# Side-chain swaps in a nanobody against ZapA

Our target is the cell division protein ZapA from Bacteroidota: MNNEKLKININIGERTYPINILRADSKREELIRKAAQLINDELFQYKSRGYKNRDEQDYMAMVLISISVRLMEMEDREDVSPVINELKKINFTIEDFLEKERE

Our starting nanobody, numbered sequentially along its chain: QVKLEESGGGLVQAGGSLRLSCAASERRLRFSDMAWFRQAPGAEREFVAVISSSSGAAYYADSVKGRFTISRDNAKVTVYLQMNNLKREDTAVYFCAVLLTPAASEEPEEYAYWGQGTQVTVSS

A model of the two together, with the target as the first chain:
Amino acid sequence: MNNEKLKININIGERTYPINILRADSKREELIRKAAQLINDELFQYKSRGYKNRDEQDYMAMVLISISVRLMEMEDREDVSPVINELKKINFTIEDFLEKERE
Amino acid sequence: QVKLEESGGGLVQAGGSLRLSCAASERRLRFSDMAWFRQAPGAEREFVAVISSSSGAAYYADSVKGRFTISRDNAKVTVYLQMNNLKREDTAVYFCAVLLTPAASEEPEEYAYWGQGTQVTVSS
């Protein structure tokens, strides 16, 4: 039944993406919106630093690497709390690296 | 390497029940939607059911709704299909599959990983 599906529109950067989800899966919608917010927040942070010779694809790659490293650490570990703390450290290190390139 | 291993298939009389299991080799798949498809001889793969990793919400093909129940055990990274009131039309190879995208899909082309399948044969 098509009434059991819901199309949501998600903004990433300057583009909008339609995503079909199960209507009964409100948790999935919540998580997708939180993920989009995370991606957009990190894009904003990287773009605001004004790195030379960077385009949209470069910024998306940096965000993707950051999030993927966090994911790999979660897959290597079963306790979410240590993973959260390590992601904070990695995010800070990436910001420092990118800031050095600007300066 | 991702491996999906189905089990629980077999020969059953019409009106009977079977429970299929599919264990995934990678723990990261506990965060992915898992689904069952089936394929009768000479036919294309047909969507059966999918279960959300986020909430456990499930969606079923019309042909099995009310008779089949999909469930998952994230600790074992395993998806199940309880098949009740089986009919001859349910005879097929049953495949489990994993969807890596957050979008719900009935389309086999959207699924990234597939098991080898387990045969279910419903006799009259």
């Amino acid at each position: 039944m098509n009434n059991e599906k819901l199309k949501i529109n998600i903004n990433i950067g300057e583009r909008t993406y339609p995503i079909n989800i199960l209507r009964a899966d409100s948790k999935r919608e919540e998580l997708i919106r939180k993920a989009a917010q995370l991606i957009n927040d990190e894009l904003f942070q990287y773009k605001s630093r004004g790195y030379k010779n960077r385009d949209e694809q470069d910024y998306m790659a940096m965000v993707l690497i950051s999030i993927s490293v966090r994911l790999m650490e979660m897959e290597d570990r079963e306790d979410v709390s240590p993973v959260i703390n390590e992601l904070k450290k990695i995010n800070f290190t990436i910001e420092d690296f990118l800031e050095k390139e600007r300066e | 390497q991702v491996k999906l291993e189905e089990s629980g298939g077999g020969l059953v009389q019409a009106g009977g029940s079977l429970r299929l299991s599919c264990a995934a080799s990678e723990r990261r798949l506990r965060f992915s939607d898992m689904a069952w498809f089936r394929q009768a001889p000479g036919a294309e793969r047909e969507f059966v059911a999918v279960i959300s990793s986020s909430s456990g919400a499930a969606y079923y093909a019309d042909s099995v709704k009310g008779r089949f129940t999909i469930s998952r055990d994230n600790a074992k990274v395993t998806v199940y299909l309880q098949m009740n009131n089986l009919k001859r039309e349910d005879t097929a190879v049953y495949f489990c599959a994993v969807l890596l995208t957050p979008a719900a899909s009935e389309e086999p082309e959207e699924y990234a990983y597939w098991g080898q399948g387990t045969q279910v044969t419903v006799s009259s």

All the structures and binding outcomes here are computational predictions, and none has been measured.

## S55R, Y59I and A104E

If we make S55R, Y59I and A104E, the parent sequence, for now our starting design, is predicted to remain the far better binder. The variant has no reliable pose, so consider what it gives up. In CDR2, S55 hydrogen-bonds to the target's D25, and Y59 rests against its E4, K5 and L22. In CDR3, A104 lies beside the target's I21 and L22, plausibly an awkward place for a charge.

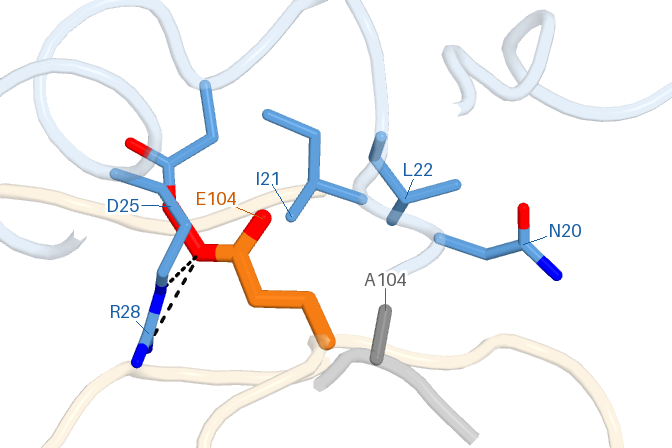
A104E near the target's N20, I21, L22, D25 and R28, with the old side chain gray, the new one orange and target residues blue. These views use one predicted model apiece and draw its polar contacts as dashes; some don't hold up in repeat predictions, and the text doesn't count them.

## Y59F and A104F

In the variant with Y59F and A104F, predicted recognition of ZapA improves on the parent sequence. F59 keeps the target's K5 and L22 and trades E4 for N3, which framework residues Y60 and K65 now also reach. F104 retains the backbone hydrogen bond to the target's N20 and the contacts with I21 and L22, and extends to K5. Both rings probably suit these greasy strand residues, including lysine's hydrocarbon stem. We carry both swaps forward.

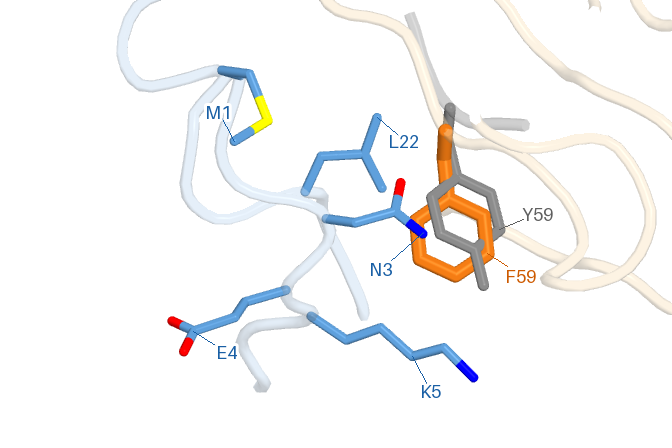
Y59F with the target's M1, N3, E4, K5 and L22.

## A57V, A103W and E106D

With A57V, A103W and E106D, predicted affinity is similar to that of the parent sequence. V57 in CDR2 adds the target's L22 to its existing neighbors, A24 and D25. In CDR3, W103 lies against the target's I19, which alanine only grazed, and D106 preserves the salt bridge to K5. Meanwhile, the binder's S54 loses the target's K27, so gains and losses may cancel. The parent sequence stays.

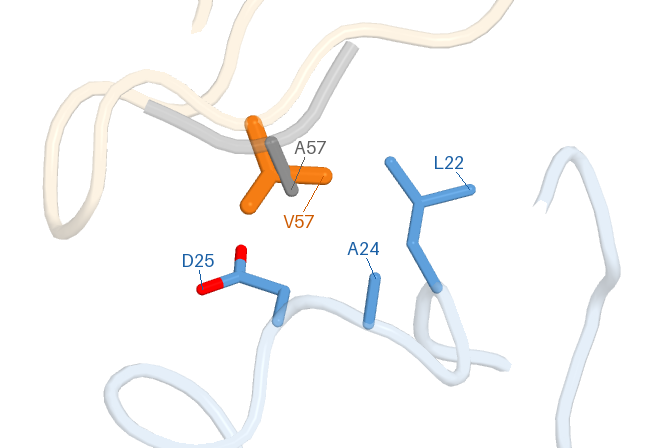
A57V beside the target's L22, A24 and D25.

## D33E, A58F and E106D

Under D33E, A58F and E106D, predicted affinity goes down. E33 in CDR1 still forms a salt bridge with the target's R28, D106 still pairs with K5, and F58 reaches N2. However, the binder's S52 and P102 lose their hydrogen bonds to that same arginine. Perhaps the longer acid disturbs the network around it. We keep none of these swaps.

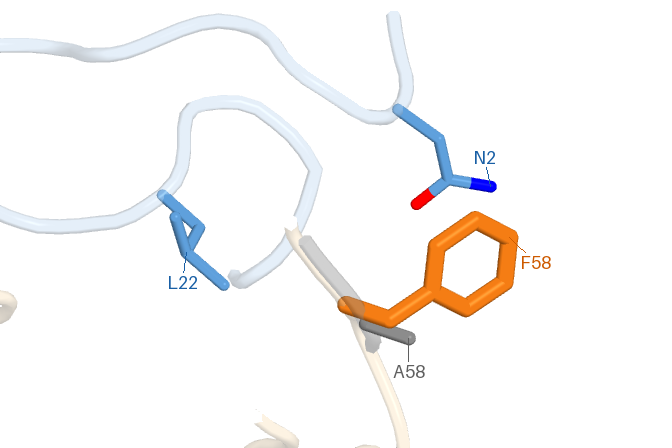
A58F with the target's N2 and L22.

## S52Q and F104S

Together, S52Q and F104S are predicted to be strongly unfavorable for binding, and no dependable pose emerges. In the parent sequence, S52 in CDR2 hydrogen-bonds to both D25 and R28 of the target, while F104 covers a hydrophobic patch. Glutamine may be too long for the first job, and serine too small and polar for the second.

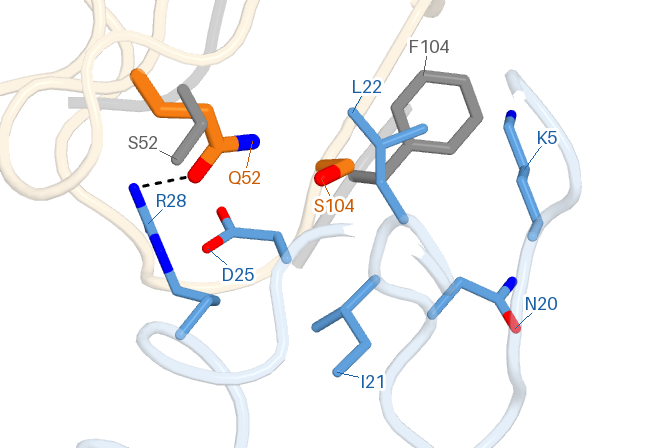
F104S and S52Q with the target's K5, N20, I21, L22, D25 and R28.

## S53W, A57E and F104S

If S53W, A57E and F104S go in, we expect the parent sequence to bind better than the variant. The pose shifts. W53 leans on the target's R28 and L31 but lacks serine's hydrogen bond. E57 hydrogen-bonds to the target's S26, yet brings a negative charge close to D25. S104 holds the backbone bond to the target's N20 and adds one to L22, but the ring's hydrophobic contacts are gone. The new polar contacts apparently do not make up the difference.

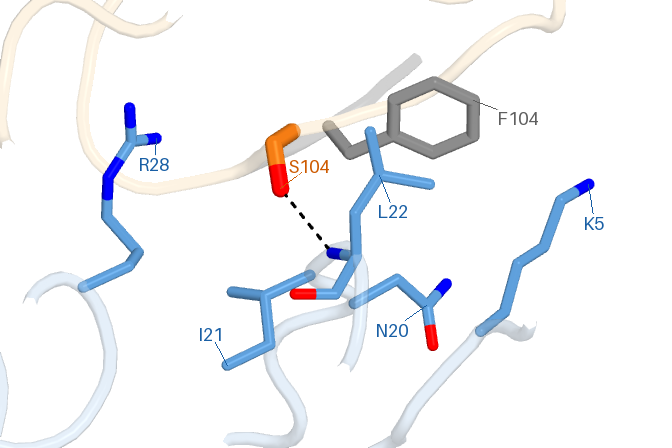
F104S with the target's K5, N20, I21, L22 and R28.

## L99R, A103W and E106D

In the variant with L99R, A103W and E106D, all in CDR3, modelled recognition is better than in the parent sequence. Again W103 meets the target's I19, and D106 keeps the salt bridge to K5. Those two swaps earlier gave a tie alongside A57V, so it is tempting to credit R99. But where leucine made no lasting contact, arginine merely brings a like charge near the target's R28, and the contacts do not explain the gain. All three swaps join the parent sequence.

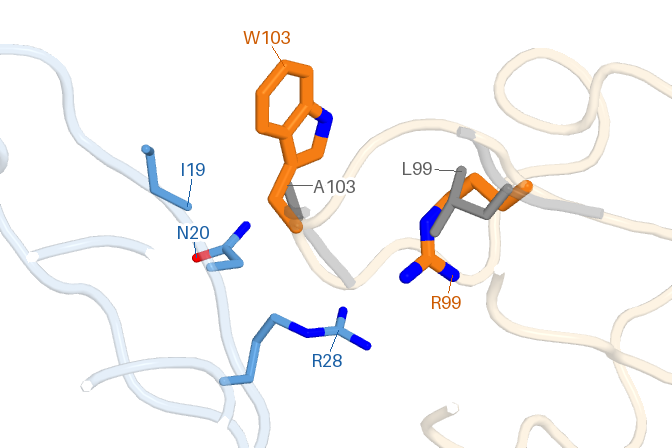
A103W and L99R with the target's I19, N20 and R28.

## S52Q, S53D and F59Y

With S52Q, S53D and F59Y, all in CDR2, computed affinity is much lower than for the parent sequence. Y59 keeps the same neighbors as phenylalanine. Q52, though, lies against the target's L22 and D25 without serine's hydrogen bonds, and D53 only brushes R28. An acid near an arginine sounds attractive, but no salt bridge forms. The lost serine bonds are the likeliest cause.

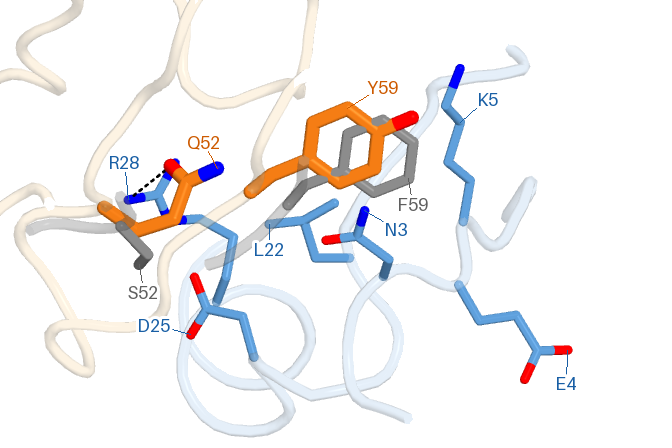
F59Y and S52Q with the target's N3, E4, K5, L22, D25 and R28.

## P102V and W103T

Under P102V and W103T, predicted affinity falls sharply. P102 in CDR3 had contacted the target's I32 and offered a backbone hydrogen bond to R28. Now the pose shifts, with V102 against the target's I19 and T103 bonding through its backbone to N20. The binder's S52 also loses its bond to the target's R28, and A57 leaves A24 and D25. Proline's rigidity and tryptophan's bulk may help hold the loop in register.

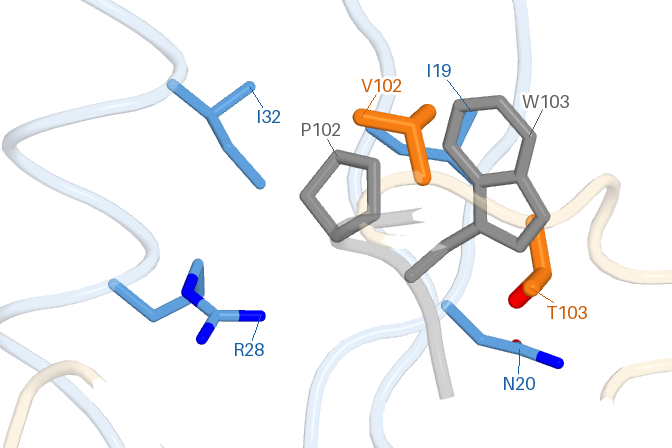
W103T and P102V with the target's I19, N20, R28 and I32.

## D33S, S54Y and D106P

The combination of D33S, S54Y and D106P is predicted to be very unfavorable for binding, with no trustworthy pose. It removes the acids that pair with the target's R28 and K5. It also puts a large ring in place of S54, which fits against the target's K27 and hydrogen-bonds to R28. Any of these could be costly.

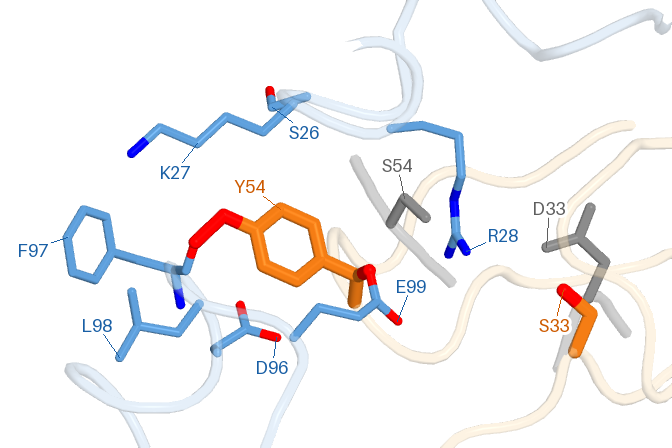
S54Y and D33S with the target's S26, K27, R28, D96, F97, L98 and E99.

## S55K, A57I and F104I

If we introduce S55K, A57I and F104I, the parent sequence is predicted to outperform the variant by a wide margin. The variant's placement is uncertain. Lysine might seem a natural partner for the target's D25, but it displaces a short serine hydrogen bond. The isoleucines may crowd the target's A24 and D25 loop or fit the strand less well than a flat ring.

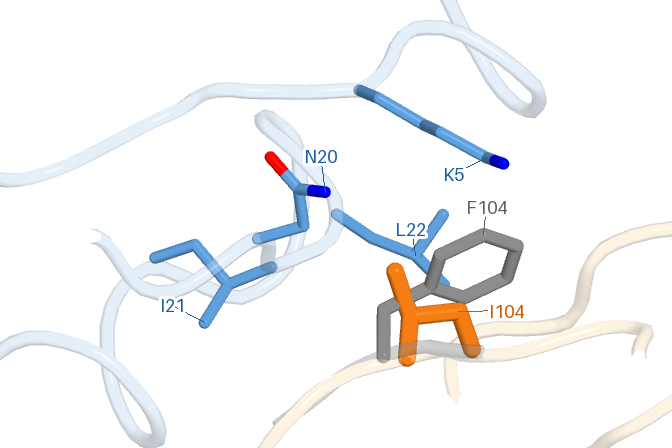
F104I with the target's K5, N20, I21 and L22.

## F31Y and S55T

In the variant with F31Y and S55T, predicted recognition is poorer than in the parent sequence. Y31 in CDR1 gains a hydrogen bond to the target's E78, which phenylalanine hardly reached. T55 keeps the bond to the target's D25 and touches K27, while the binder's S54 loses K27. Threonine's extra methyl may nudge this serine-rich turn, although the contacts give no clear explanation.

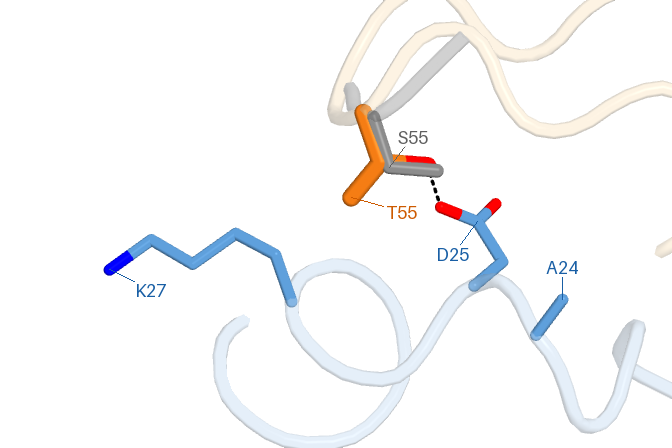
S55T beside the target's A24, D25 and K27.

## F31N, S54W and F104R

With F31N, S54W and F104R, predicted affinity is far lower, and the model cannot place the binder reliably. F31 had little contact to lose, but tryptophan replaces the small hydroxyl side chain that bonds to the target's R28. Arginine replaces the ring over the target's I21 and L22, and could also be repelled by K5.

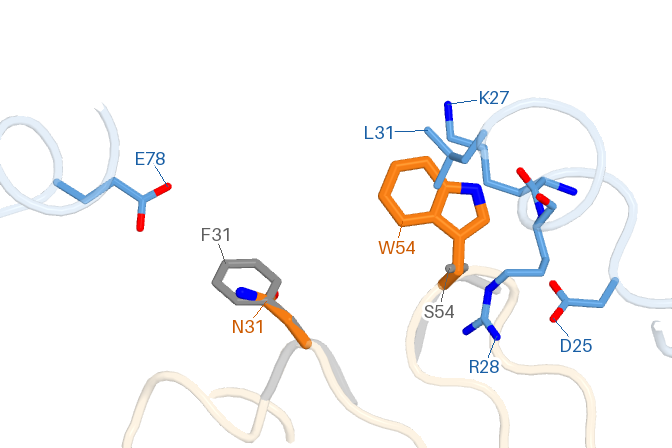
S54W and F31N, with the variant laid onto the earlier design's pose, near the target's D25, K27, R28, L31 and E78.

## R30K, F31R and A57G

Under R30K, F31R and A57G, computed affinity drops. The parent sequence's R30 in CDR1 forms a salt bridge with the target's E78. K30 does not, and R31 takes over that pairing. G57, lacking a side chain, only skims the target's A24 and loses D25. Moving the salt bridge and stripping away that methyl may each contribute.

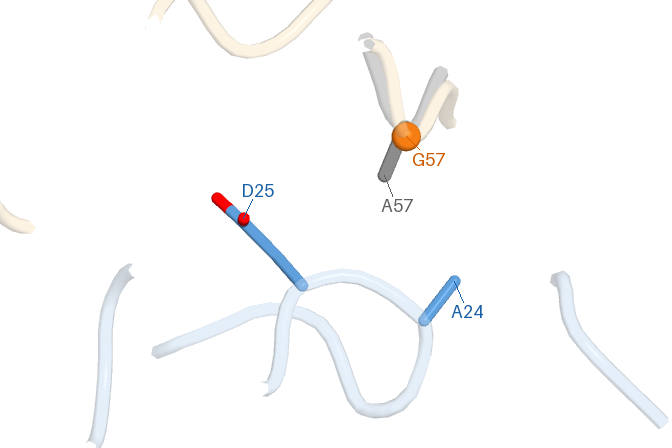
A57G beside the target's A24 and D25.

## A57V, T101S and P108R

Together, A57V, T101S and P108R are predicted to be favorable for binding. V57 lies against the target's A24 and D25, as alanine did, and may fill the space better. Yet it also appeared in our earlier tie, and CDR3 positions 101 and 108 make no lasting target contact before or after. The contacts leave this gain unexplained. All three swaps enter the parent sequence.

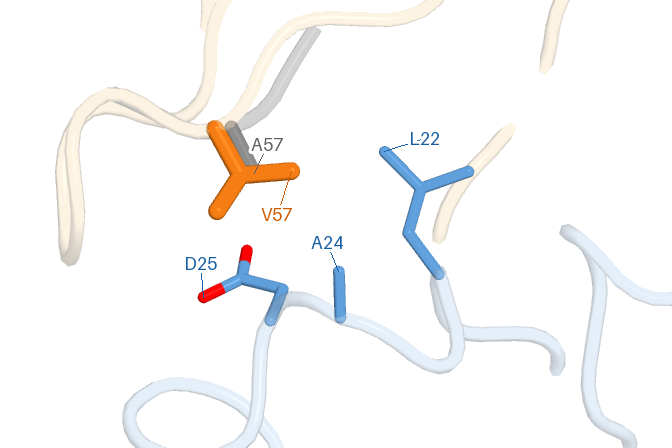
A57V with the target's L22, A24 and D25.

## R27Y and F104V

If R27Y and F104V are made, we expect the parent sequence to remain the better binder. In CDR1, R27 had only a glancing contact with the target's D79, and tyrosine makes no steady one. V104 keeps the backbone bond to the target's N20 and still meets I21 and L22, but falls short of K5. That suggests reach matters here as well as hydrophobicity.

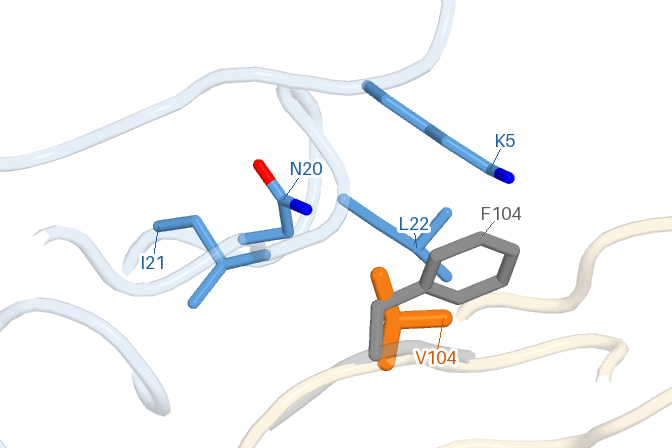
F104V with the target's K5, N20, I21 and L22.

## F59Y, F104P and D106E

In the variant with F59Y, F104P and D106E, predicted recognition is much poorer. P104 still touches the target's I21 and L22, but proline has no backbone NH, and the bond to N20 disappears. All three positions lose the target's K5, and framework K65 loses its salt bridge to the target's E4. Glutamate at 106 reached that lysine in earlier designs, so its failure here probably reflects the surrounding changes.

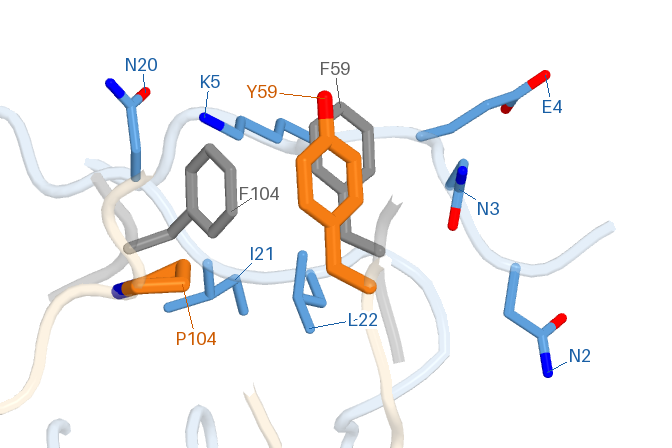
F104P and F59Y with the target's N2, N3, E4, K5, N20, I21 and L22.

## R30K, S53E and W103Y

With R30K, S53E and W103Y, predicted affinity is far below that of the parent sequence, and the binder adopts a different pose. K30 again misses the target's E78, and E53 loses serine's bond to R28. Y103 moves from the target's I19 to N20, making a backbone hydrogen bond there. Losing several anchors together may explain the rearrangement.

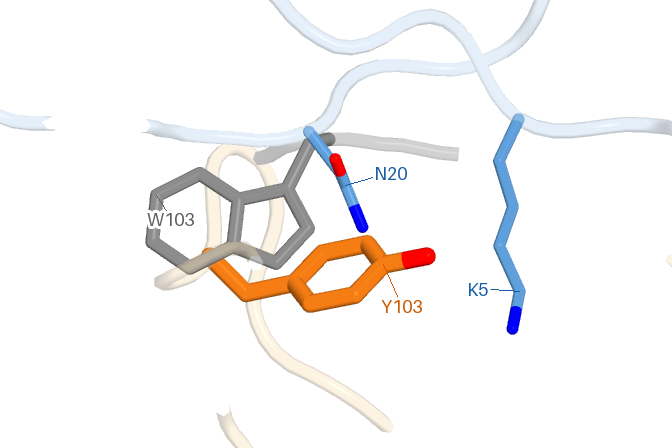
W103Y with the target's K5 and N20, the old binder being laid onto the new pose.

## The overall best design

Our best design carries A57V, Y59F, L99R, T101S, A103W, A104F, E106D and P108R. It is predicted to bind far better than the starting nanobody, and its interface is modelled with confidence.

Its sequence is: QVKLEESGGGLVQAGGSLRLSCAASERRLRFSDMAWFRQAPGAEREFVAVISSSSGVAFYADSVKGRFTISRDNAKVTVYLQMNNLKREDTAVYFCAVRLSPWFSDEREEYAYWGQGTQVTVSS

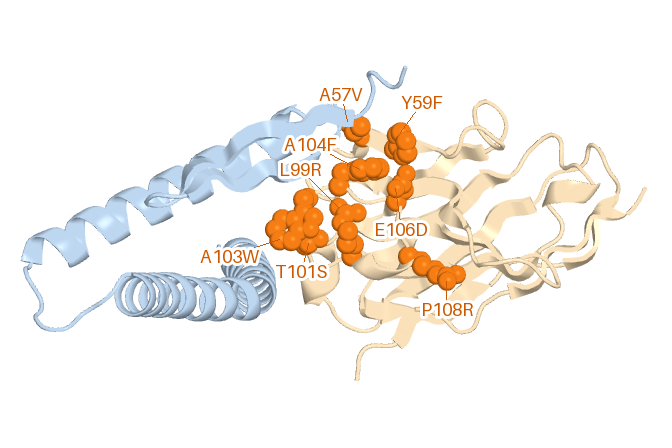
The whole final complex, with the target pale blue, the binder pale orange and side chains that differ from the start as orange spheres.

## What ZapA wants from a binder

Every variant combines swaps, so these preferences are inferences. Around the target's D25, K27 and R28, the predictions favor short polar side chains: serines at binder positions 52 through 55, and D33 for the salt bridge. Beside them, position 57 suits alanine or valine.

Along the target's strands, they favor aromatic surface, with F59 and F104 against K5 and L22, and W103 against I19. Binder position 104 should keep its backbone bond to the target's N20, and P102 its bond to R28. Complementary charges complete the interface, with the binder's R30, K65 and an acid at 106 meeting the target's E78, E4 and K5, respectively.

The predictions argue against enlarging or charging the serines, swapping R30 for lysine, and putting a smaller, polar or charged residue in place of F104. Above all, they favor keeping the hydrogen bonds around the target's R28 intact while covering the hydrophobic strand beside it.